# Shaping a minibinder against YbeY

A phenylalanine sits in a loop near the start of the endoribonuclease YbeY, here from an unclassified Desulfotomaculum. Beside it lie a few strands and a tyrosine-rich helix, with acidic residues along one edge. We followed an 81-residue helical minibinder at this site as a script tried mutations, each time on the best version so far, the working design. Every structure was computed and every binding outcome inferred from those models, with nothing measured.

Target sequence: MPVYVSSFLEPGANNEEELVRVTVEAVREVLSWGKASDLAEVSVVFVSEEYIQYLNNLYRKVDSPTDVLAFAMQEGESLVSMEEELILGDVIIALAVAEKQSVEQGHSLEQEVACLVVHGVLHLLGHDHQTDEEETTMREIEKEILEKLGWNVA

Starting binder: MKEELIEFLERAIDLMEESGWDPELISELRAFLERVKRIDDPEELRRLIRQMRERFRDEGNNLGYIFFRMASRVFSFFMSR

Folding the sequences together gives this model.
Amino acid sequence: MPVYVSSFLEPGANNEEELVRVTVEAVREVLSWGKASDLAEVSVVFVSEEYIQYLNNLYRKVDSPTDVLAFAMQEGESLVSMEEELILGDVIIALAVAEKQSVEQGHSLEQEVACLVVHGVLHLLGHDHQTDEEETTMREIEKEILEKLGWNVA
Amino acid sequence: MKEELIEFLERAIDLMEESGWDPELISELRAFLERVKRIDDPEELRRLIRQMRERFRDEGNNLGYIFFRMASRVFSFFMSR
Repeated sequence: MPVYVSSFLEPGANNEEELVRVTVEAVREVLSWGKASDLAEVSVVFVSEEYIQYLNNLYRKVDSPTDVLAFAMQEGESLVSMEEELILGDVIIALAVAEKQSVEQGHSLEQEVACLVVHGVLHLLGHDHQTDEEETTMREIEKEILEKLGWNVA
Repeated sequence: MKEELIEFLERAIDLMEESGWDPELISELRAFLERVKRIDDPEELRRLIRQMRERFRDEGNNLGYIFFRMASRVFSFFMSR
């Protein structure tokens, strides 16, 4: 499963290799859980709080920061090749927000990033949390996946 | 429509430059932006974005590949409406 990870931020940021490893493992576990094709392609990018706020307003008309955005490629463009039909989409994470949340939750940045990646990729697979029932189901799935990755989820 | 794509590109490039990414890459992305400003045909623009995306994928440059995946997304969201 091709997983592309990068950052628009901080060349040489601390724990960059560890964040990439955690991100790749989380994407692959969600795709495996969802029985996605072995050729399914996902990207994850780390950005600033200001930039994700801009994106949130651009796409969703919500002018506020968020921790993660997920953009499914399948909704958009008619693609000319089968390889492009396997592109699931992109997950965008505000690293500074993830850092703040990790402190608030009392767990590592790596665990917080794994949580956000799992959440974002589930959205790419078509999972939603518009209702209370959908939200509860999605949280149960997230917990299952995170525990399989070795994280202690409270 | 094209102006929203241009703003997206400018903001992404500005963020990467402020963060200290390679000046040669930044210069290349800004040159791409100037080409976008000059192209009036949406299909020509779509092909250019796809060409750049595939080039960076083939080179193994994750940052460039992700940048152009996102550019493709913005193009589709605003230019095909």

Initially, the binder's helix 1 lay against target Phe8, Tyr51 and Tyr54, helix 4 crossed the strands, and helix 3 faced the acidic edge. The binder has a Phe8 too, whose backbone hydrogen-bonded to target Tyr54. Mutations always refer to the binder.

## S19A + I66V + R73Q

Binder Ser19 and Arg73 hydrogen-bonded to the backbones of target Phe8 and Ala72, respectively, while Ile66 covered the strands. Predicted binding went down. Both hydrogen bonds vanished, Gln73 rested on target Met73, and the smaller Val66 reached only target Ser6 and Val45. Any of these losses could have mattered.

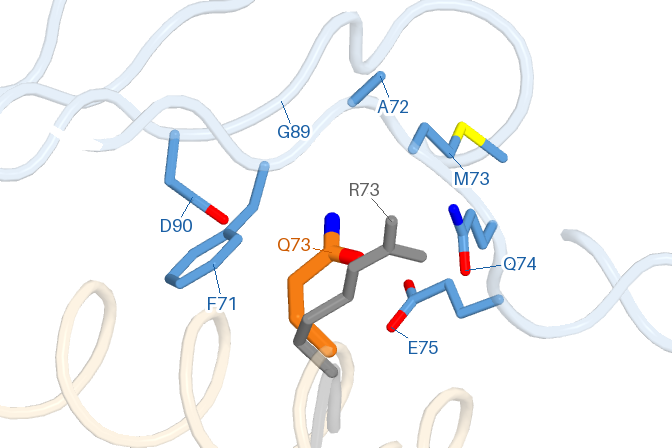
R73Q near target Ala72, Met73 and Asp90, with the old side chain gray, the new one orange and target residues blue. The close-ups each come from a single predicted structure, whose polar contacts are dashed; some don't hold up in repeat predictions, and the text doesn't count them.

## A12Q + S19A

Binder Ala12 sat against target Tyr51, and Ser19 against the Phe8 loop. The short version: predicted binding was worse. Gln12 hydrogen-bonded to Tyr51, but Ala19 only grazed the loop, and binder Phe8 lost its bond to target Tyr54. The longer side chain may have nudged helix 1.

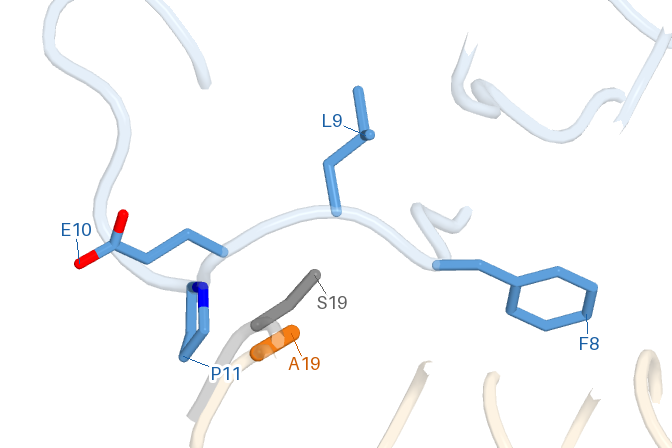
S19A beside target Phe8, Leu9, Glu10 and Pro11.

## A12M + F77L

Binder Ala12 touched target Tyr51, and Phe77 leaned on target Tyr59. This candidate underperformed the working design in the prediction. Met12 added target Phe8 and Leu77 kept Tyr59, yet binder Glu7 and Phe8 lost links to target Tyr54, again suggesting a shifted helix.

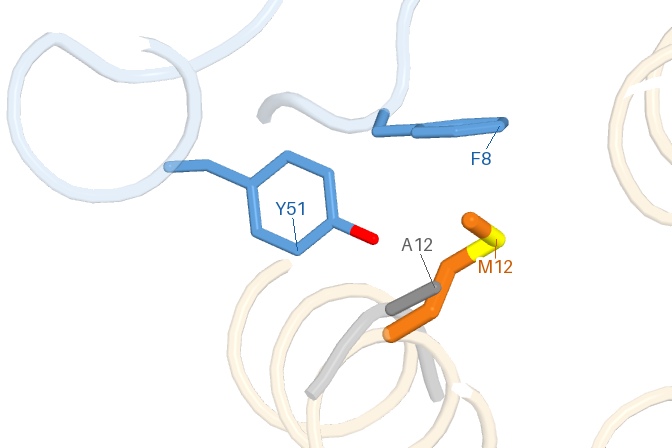
A12M with target Phe8 and Tyr51.

## E7L + R53Q

Binder Glu7 lay against target Tyr54, and Arg53 formed a salt bridge with target Glu84. With both replaced, the binder was expected to trail the working design. Leu7 preserved the tyrosine contact, but neutral Gln53 found no lasting partner, so the missing charge pair is a plausible cost.

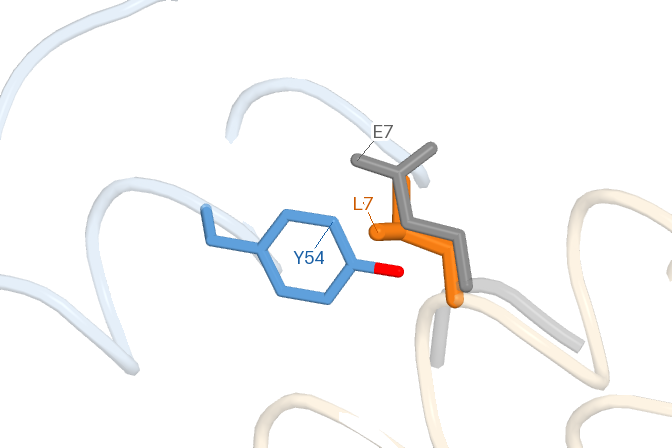
E7L next to target Tyr54.

## A12M + M16V + F78P

Binder Ala12, Met16 and Phe78 touched target Tyr51, Phe8 and Leu58, respectively. Modelled binding fell. Met12 and Val16 each gained a target tyrosine, but Pro78 let go of Leu58 and binder Phe8 lost its hydrogen bond. Proline, lacking a backbone amide hydrogen, may also have disturbed the end of helix 4.

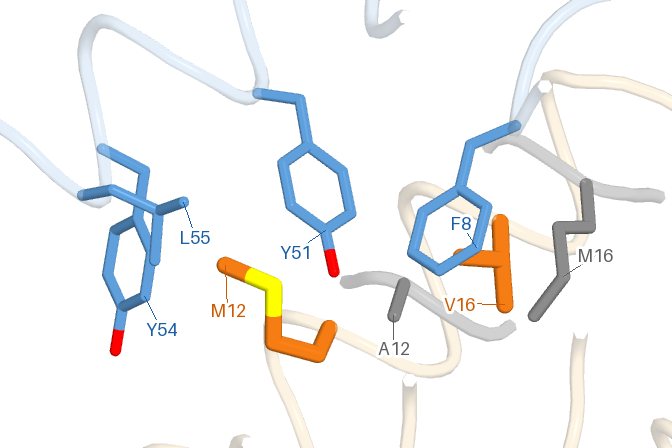
A12M and M16V among target Phe8, Tyr51, Tyr54 and Leu55.

## R11Q + R69M

Binder Arg11 lay across target Tyr51 and Tyr54, while Arg69 paired with target Glu41 and Asp90 and hydrogen-bonded to Ser43 and Gly89. The predicted result was weaker binding. Gln11 still met both tyrosines, whereas Met69 traded the polar network for contact with target Ile87. The contacts couldn't settle which mutation was responsible.

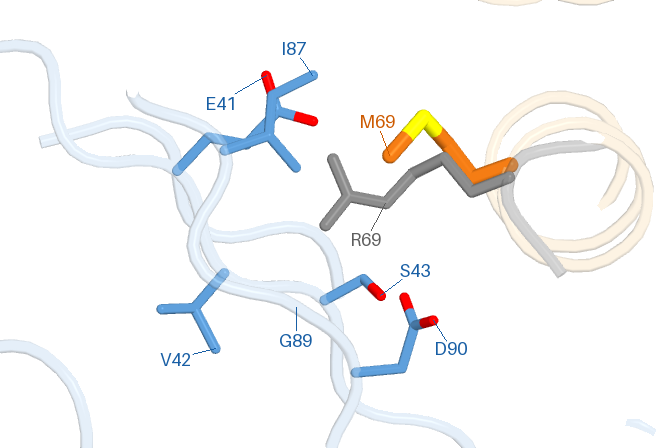
R69M near target Glu41, Ser43, Ile87 and Asp90.

## R11E + L15F + M16Y

Binder Arg11 spanned target Tyr51 and Tyr54, Leu15 sat between target Phe8 and Tyr51, and Met16 touched that same phenylalanine. The candidate fell far short of the working design computationally. Glu11 missed Tyr51, and although both new rings reached target Phe8, binder Ser19 and Trp21 lost loop contacts. Crowding may have contributed.

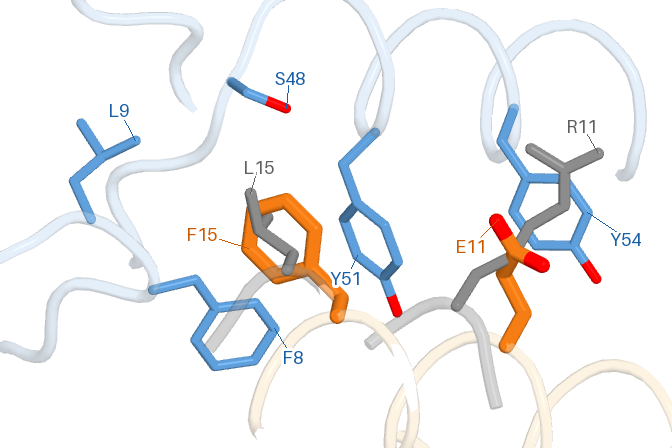
L15F and R11E with target Phe8, Ser48, Tyr51 and Tyr54.

## E7K + A12D

Binder Glu7 and Ala12 rested on target Tyr54 and Tyr51, respectively. Carrying this pair, the binder was predicted to bind less well. Lys7 had no stable contact. Asp12 hydrogen-bonded to Tyr51, but binder Phe8 lost its own hydrogen bond, and a carboxylate may be costly to bury among rings.

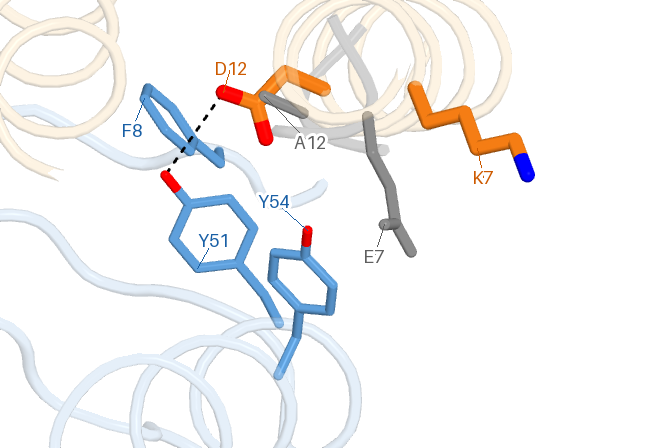
A12D and E7K facing target Phe8, Tyr51 and Tyr54.

## W21R + R69T

Binder Trp21 touched target Pro11 and hydrogen-bonded to the Ser7 backbone; Arg69 held its network around target Glu41 and Asp90. Predicted binding went up, and this became the working design.

Arg21 kept the tryptophan's contacts and added a hydrogen bond to the target Leu9 backbone and a salt bridge with Glu16. Thr69 merely brushed the strands, and binder Ser19 lost its hydrogen bond. Arginine's reach and multiple donors plausibly suited the loop, though neither mutation was tried alone.

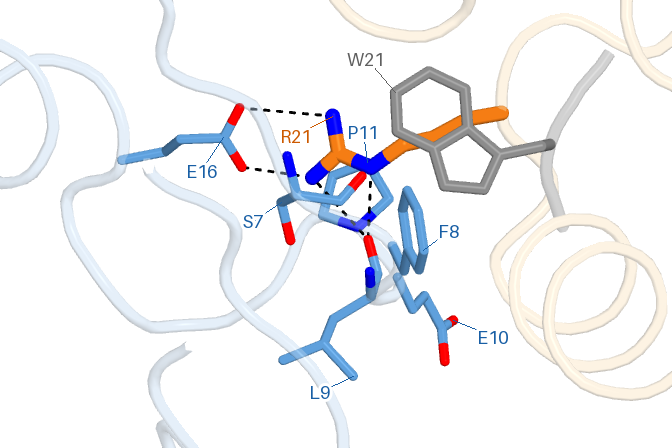
W21R along target Ser7, Leu9, Pro11 and Glu16.

## E7W + I66Y + S76Y

Binder Glu7 touched target Tyr54, Ile66 covered the strands, and Ser76 hydrogen-bonded to target Glu77. In short, much worse binding was expected. Trp7 and Tyr76 kept their neighbors, though the Glu77 bond disappeared. Tyr66 stretched to hydrogen-bond with target Tyr51, while binder Arg11 and Ala12 left that ring, as if helix 1 had been wedged away.

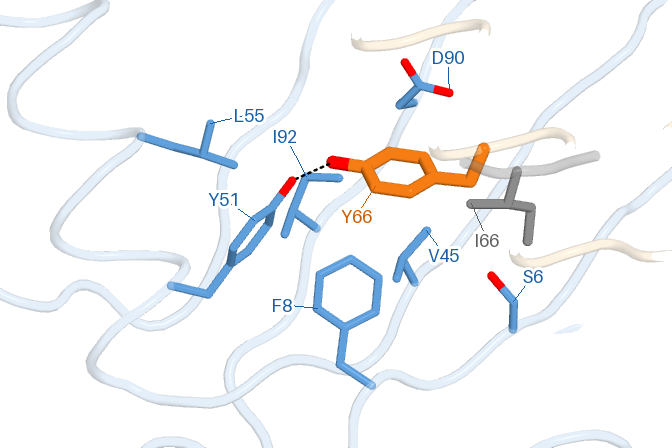
I66Y among target Phe8, Val45, Tyr51, Asp90 and Ile92.

## S19D + F77H

Binder Ser19 touched target Leu9, and Phe77 met target Tyr59. The candidate lagged far behind the working design in the model. Both replacements kept those partners, but helix 1 lost several tyrosine contacts. Greater polarity against hydrophobic neighbors may have been unfavorable at either position.

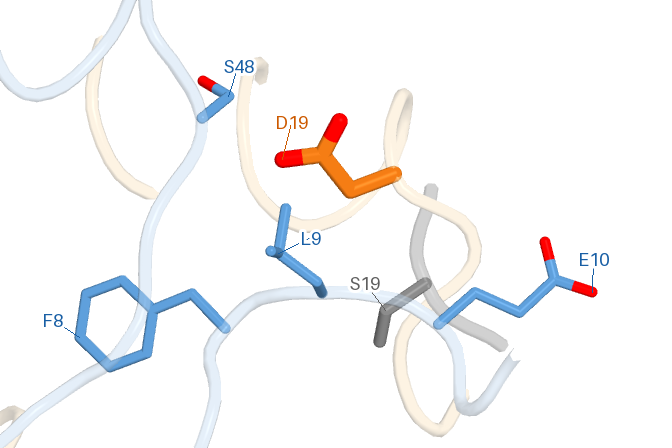
S19D near target Phe8, Leu9 and Glu10.

## S19A + R53M

Binder Ser19 rested on target Leu9, while Arg53 now only skimmed target Ile87. With these mutations, the binder was expected to track the working design closely, and they were not kept. Ala19 retained Leu9, and Met53 remained peripheral. Neither original residue had a polar bond left to lose, which may explain the tolerance.

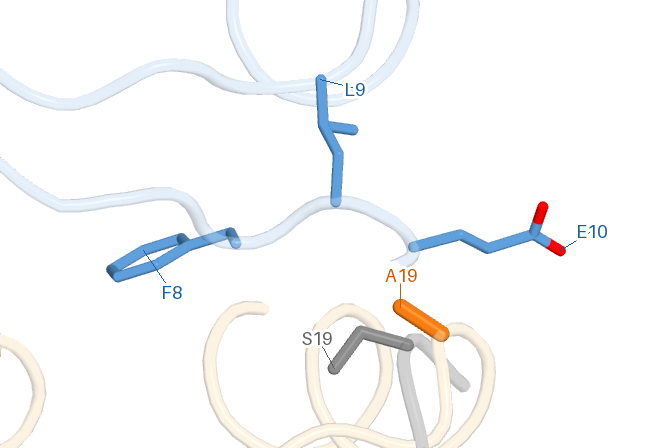
S19A beside target Phe8, Leu9 and Glu10.

## S19L + R50H + R53K

Binder Ser19 touched target Leu9, Arg50 had no consistent partner, and Arg53 grazed target Ile87. Computed binding dropped sharply. Leu19 kept Leu9, His50 hydrogen-bonded to target Glu83, and Lys53 stayed marginal. Binder Arg11 and Ala12 both left target Tyr51, perhaps because leucine's bulk displaced their helix.

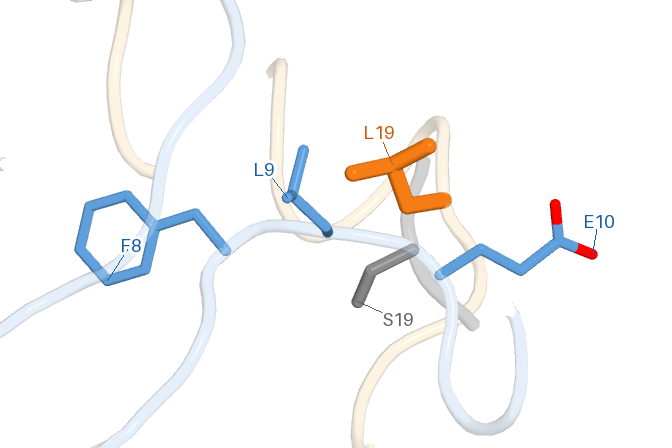
S19L against the target's Phe8, Leu9 and Glu10.

## R46K + L63M + F78M

Binder Arg46 made no regular contact, Leu63 met target Phe8, and Phe78 lay on target Leu58. The prediction was for better binding, and all three mutations were carried forward. Lys46 stayed free, Met63 kept the phenylalanine, and Met78 touched Leu58 only lightly. Flexible methionines may have settled helix 4 more comfortably, but the contacts offered little explanation.

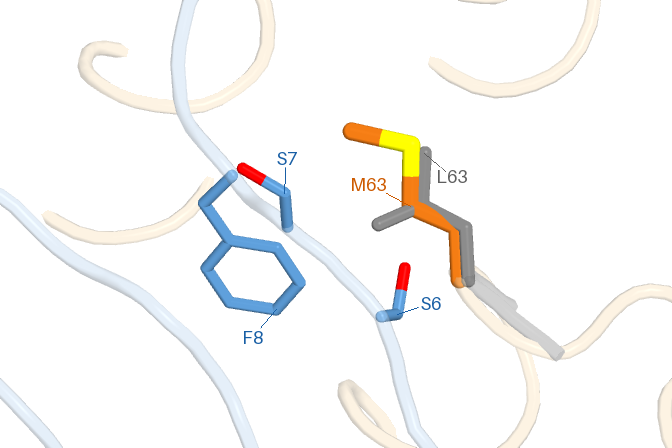
L63M with target Ser6, Ser7 and Phe8.

## R11E + S19A

Binder Arg11 bridged target Tyr51 and Tyr54, and Ser19 touched target Leu9. This candidate was modelled as far weaker than the working design. Glu11 reached only Tyr51, while Ala19 added target Glu10. Since S19A had been tolerated alongside R53M, suspicion fell on glutamate, which is shorter than arginine and cannot make cation–π interactions.

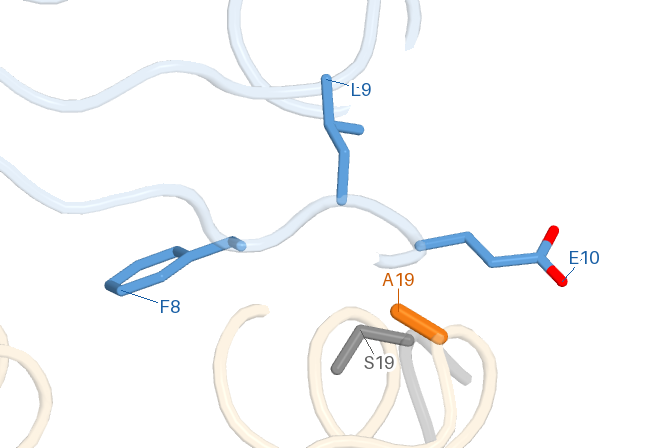
S19A near target Phe8, Leu9 and Glu10.

## R11E + R73Q

Binder Arg11 covered both target tyrosines, 51 and 54; Arg73 by now lay against target Phe71 and Gly89 and paired with Asp90. Without these arginines, the binder was expected to fare far worse. The model could not place it reliably, so new contacts were unknown. Weakening helices 1 and 4 together may have left too little anchorage.

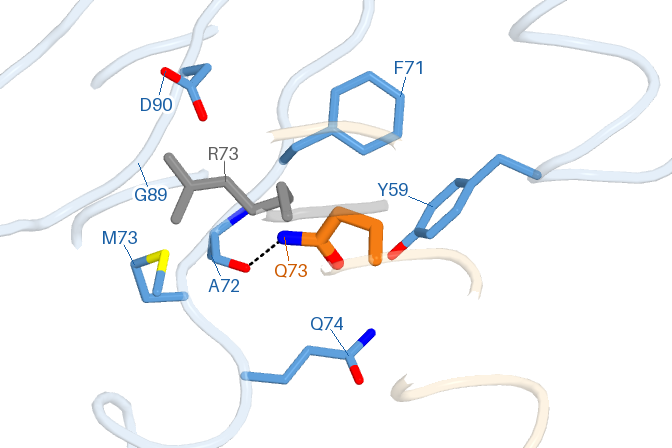
R73Q with target Tyr59, Phe71, Gly89 and Asp90.

## R11I + R53I

Binder Arg11 touched target Tyr51 and Tyr54, and Arg53 brushed target Ile87. Predicted binding declined. Ile53 found target Val80, but Ile11 reached only Tyr54, and binder Phe8 and Leu15 lost contacts. A short, branched hydrocarbon apparently could not reproduce arginine's span.

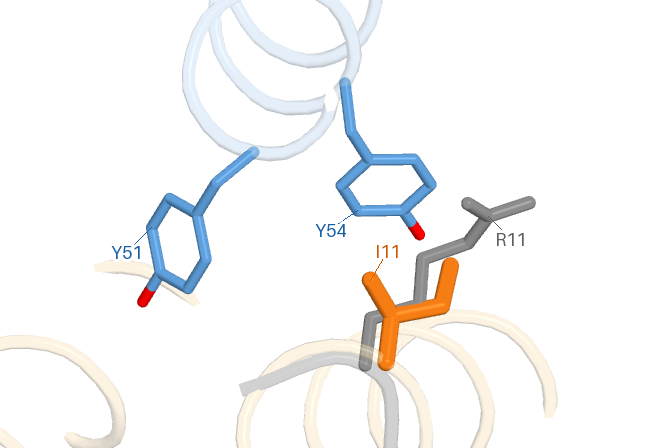
R11I beside target Tyr51 and Tyr54.

## K46L + V74A

Binder Lys46 had no steady partner, and Val74 pressed against target Tyr59. Stronger binding was predicted, making this the new working design. Leu46 remained unengaged, while Ala74 hydrogen-bonded to Tyr59 through its backbone. Binder Phe8 also reached target Leu58, Met70 reached Val45, and Arg53 regained Glu84. The smaller alanine may have allowed a closer approach, though its effect was not isolated.

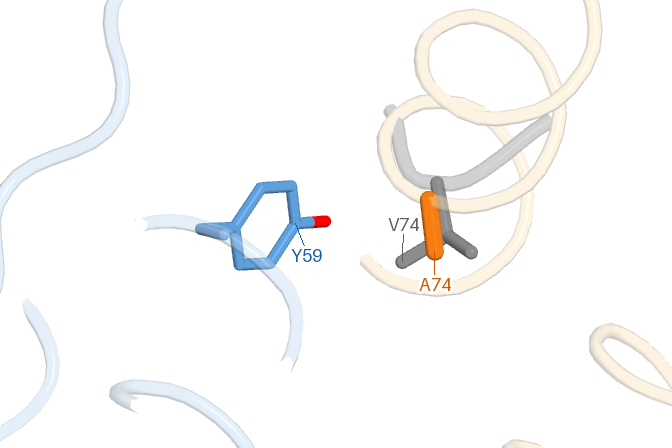
V74A next to target Tyr59.

## R11E + A12L + R57K

Binder Arg11 lay across target Tyr51 and Tyr54, Ala12 touched Tyr51, and Arg57 paired with target Glu83. The candidate performed like the working design in the prediction and was not adopted. Glu11 kept only Tyr54, Leu12 touched target Phe8 and Tyr51, and Lys57 switched to target Glu41. Those new contacts may have offset the lost arginine, so the cost of R11E seemed to depend on context.

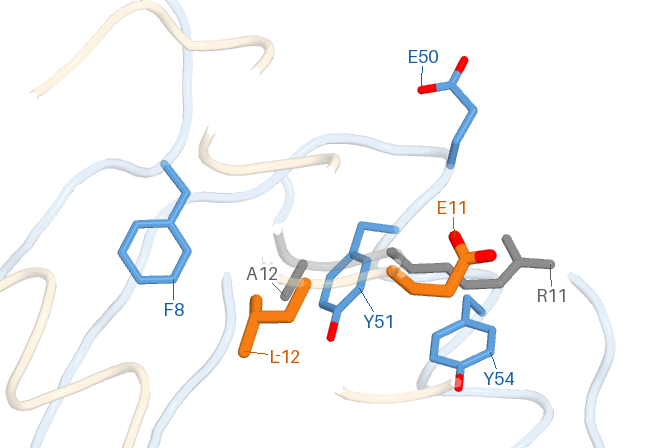
R11E and A12L among target Phe8, Glu50, Tyr51 and Tyr54.

## The final design

The best design overall carried W21R + R46L + L63M + R69T + V74A + F78M. It was predicted to bind far better than the starting binder, with a confidently modelled interface.

Final binder: MKEELIEFLERAIDLMEESGRDPELISELRAFLERVKRIDDPEELLRLIRQMRERFRDEGNNMGYIFFTMASRAFSFMMSR

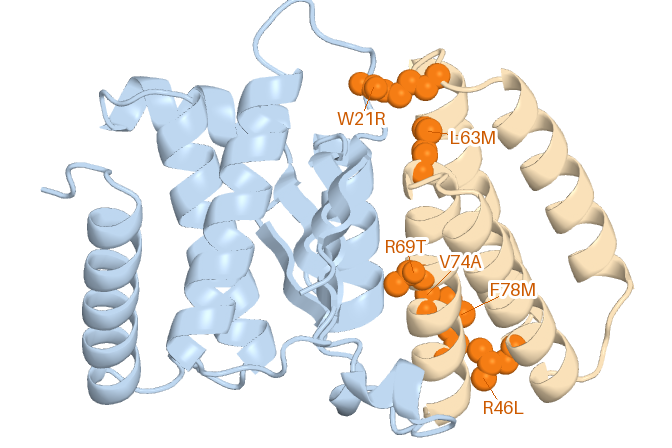
The final complex, with the target pale blue, the binder pale orange and side chains that differ from the start as orange spheres.

## What this target wants

The predictions favor a close hydrophobic fit around target Phe8 and the neighboring strands, supplied by binder Leu15, Met16, Met63, Ile66 and Met70. Against target Tyr51 and Tyr54, they favor binder Phe8 with its backbone hydrogen bond, a long Arg11 and a small Ala12. Near target Tyr59, the preferred design had little Ala74 beside aromatic Phe77.

Positive charges suit the rim in these models: binder Arg21 for the target's loop backbone and Glu16, Arg73 for Asp90, and Arg50, Arg53 and Arg57 for Glu83 and Glu84. Not every salt bridge was needed, since the predicted best did without Arg69.

The predictions argue against extra rings at binder positions 15, 16 and 66, bulk or negative charge at 19, proline at 78 and, usually, replacing Arg11. Because mutations came in groups, these are leanings rather than single-residue rules. The most recurrent warning was that new contacts rarely paid off when helix 1 lost its hold on the target's tyrosines.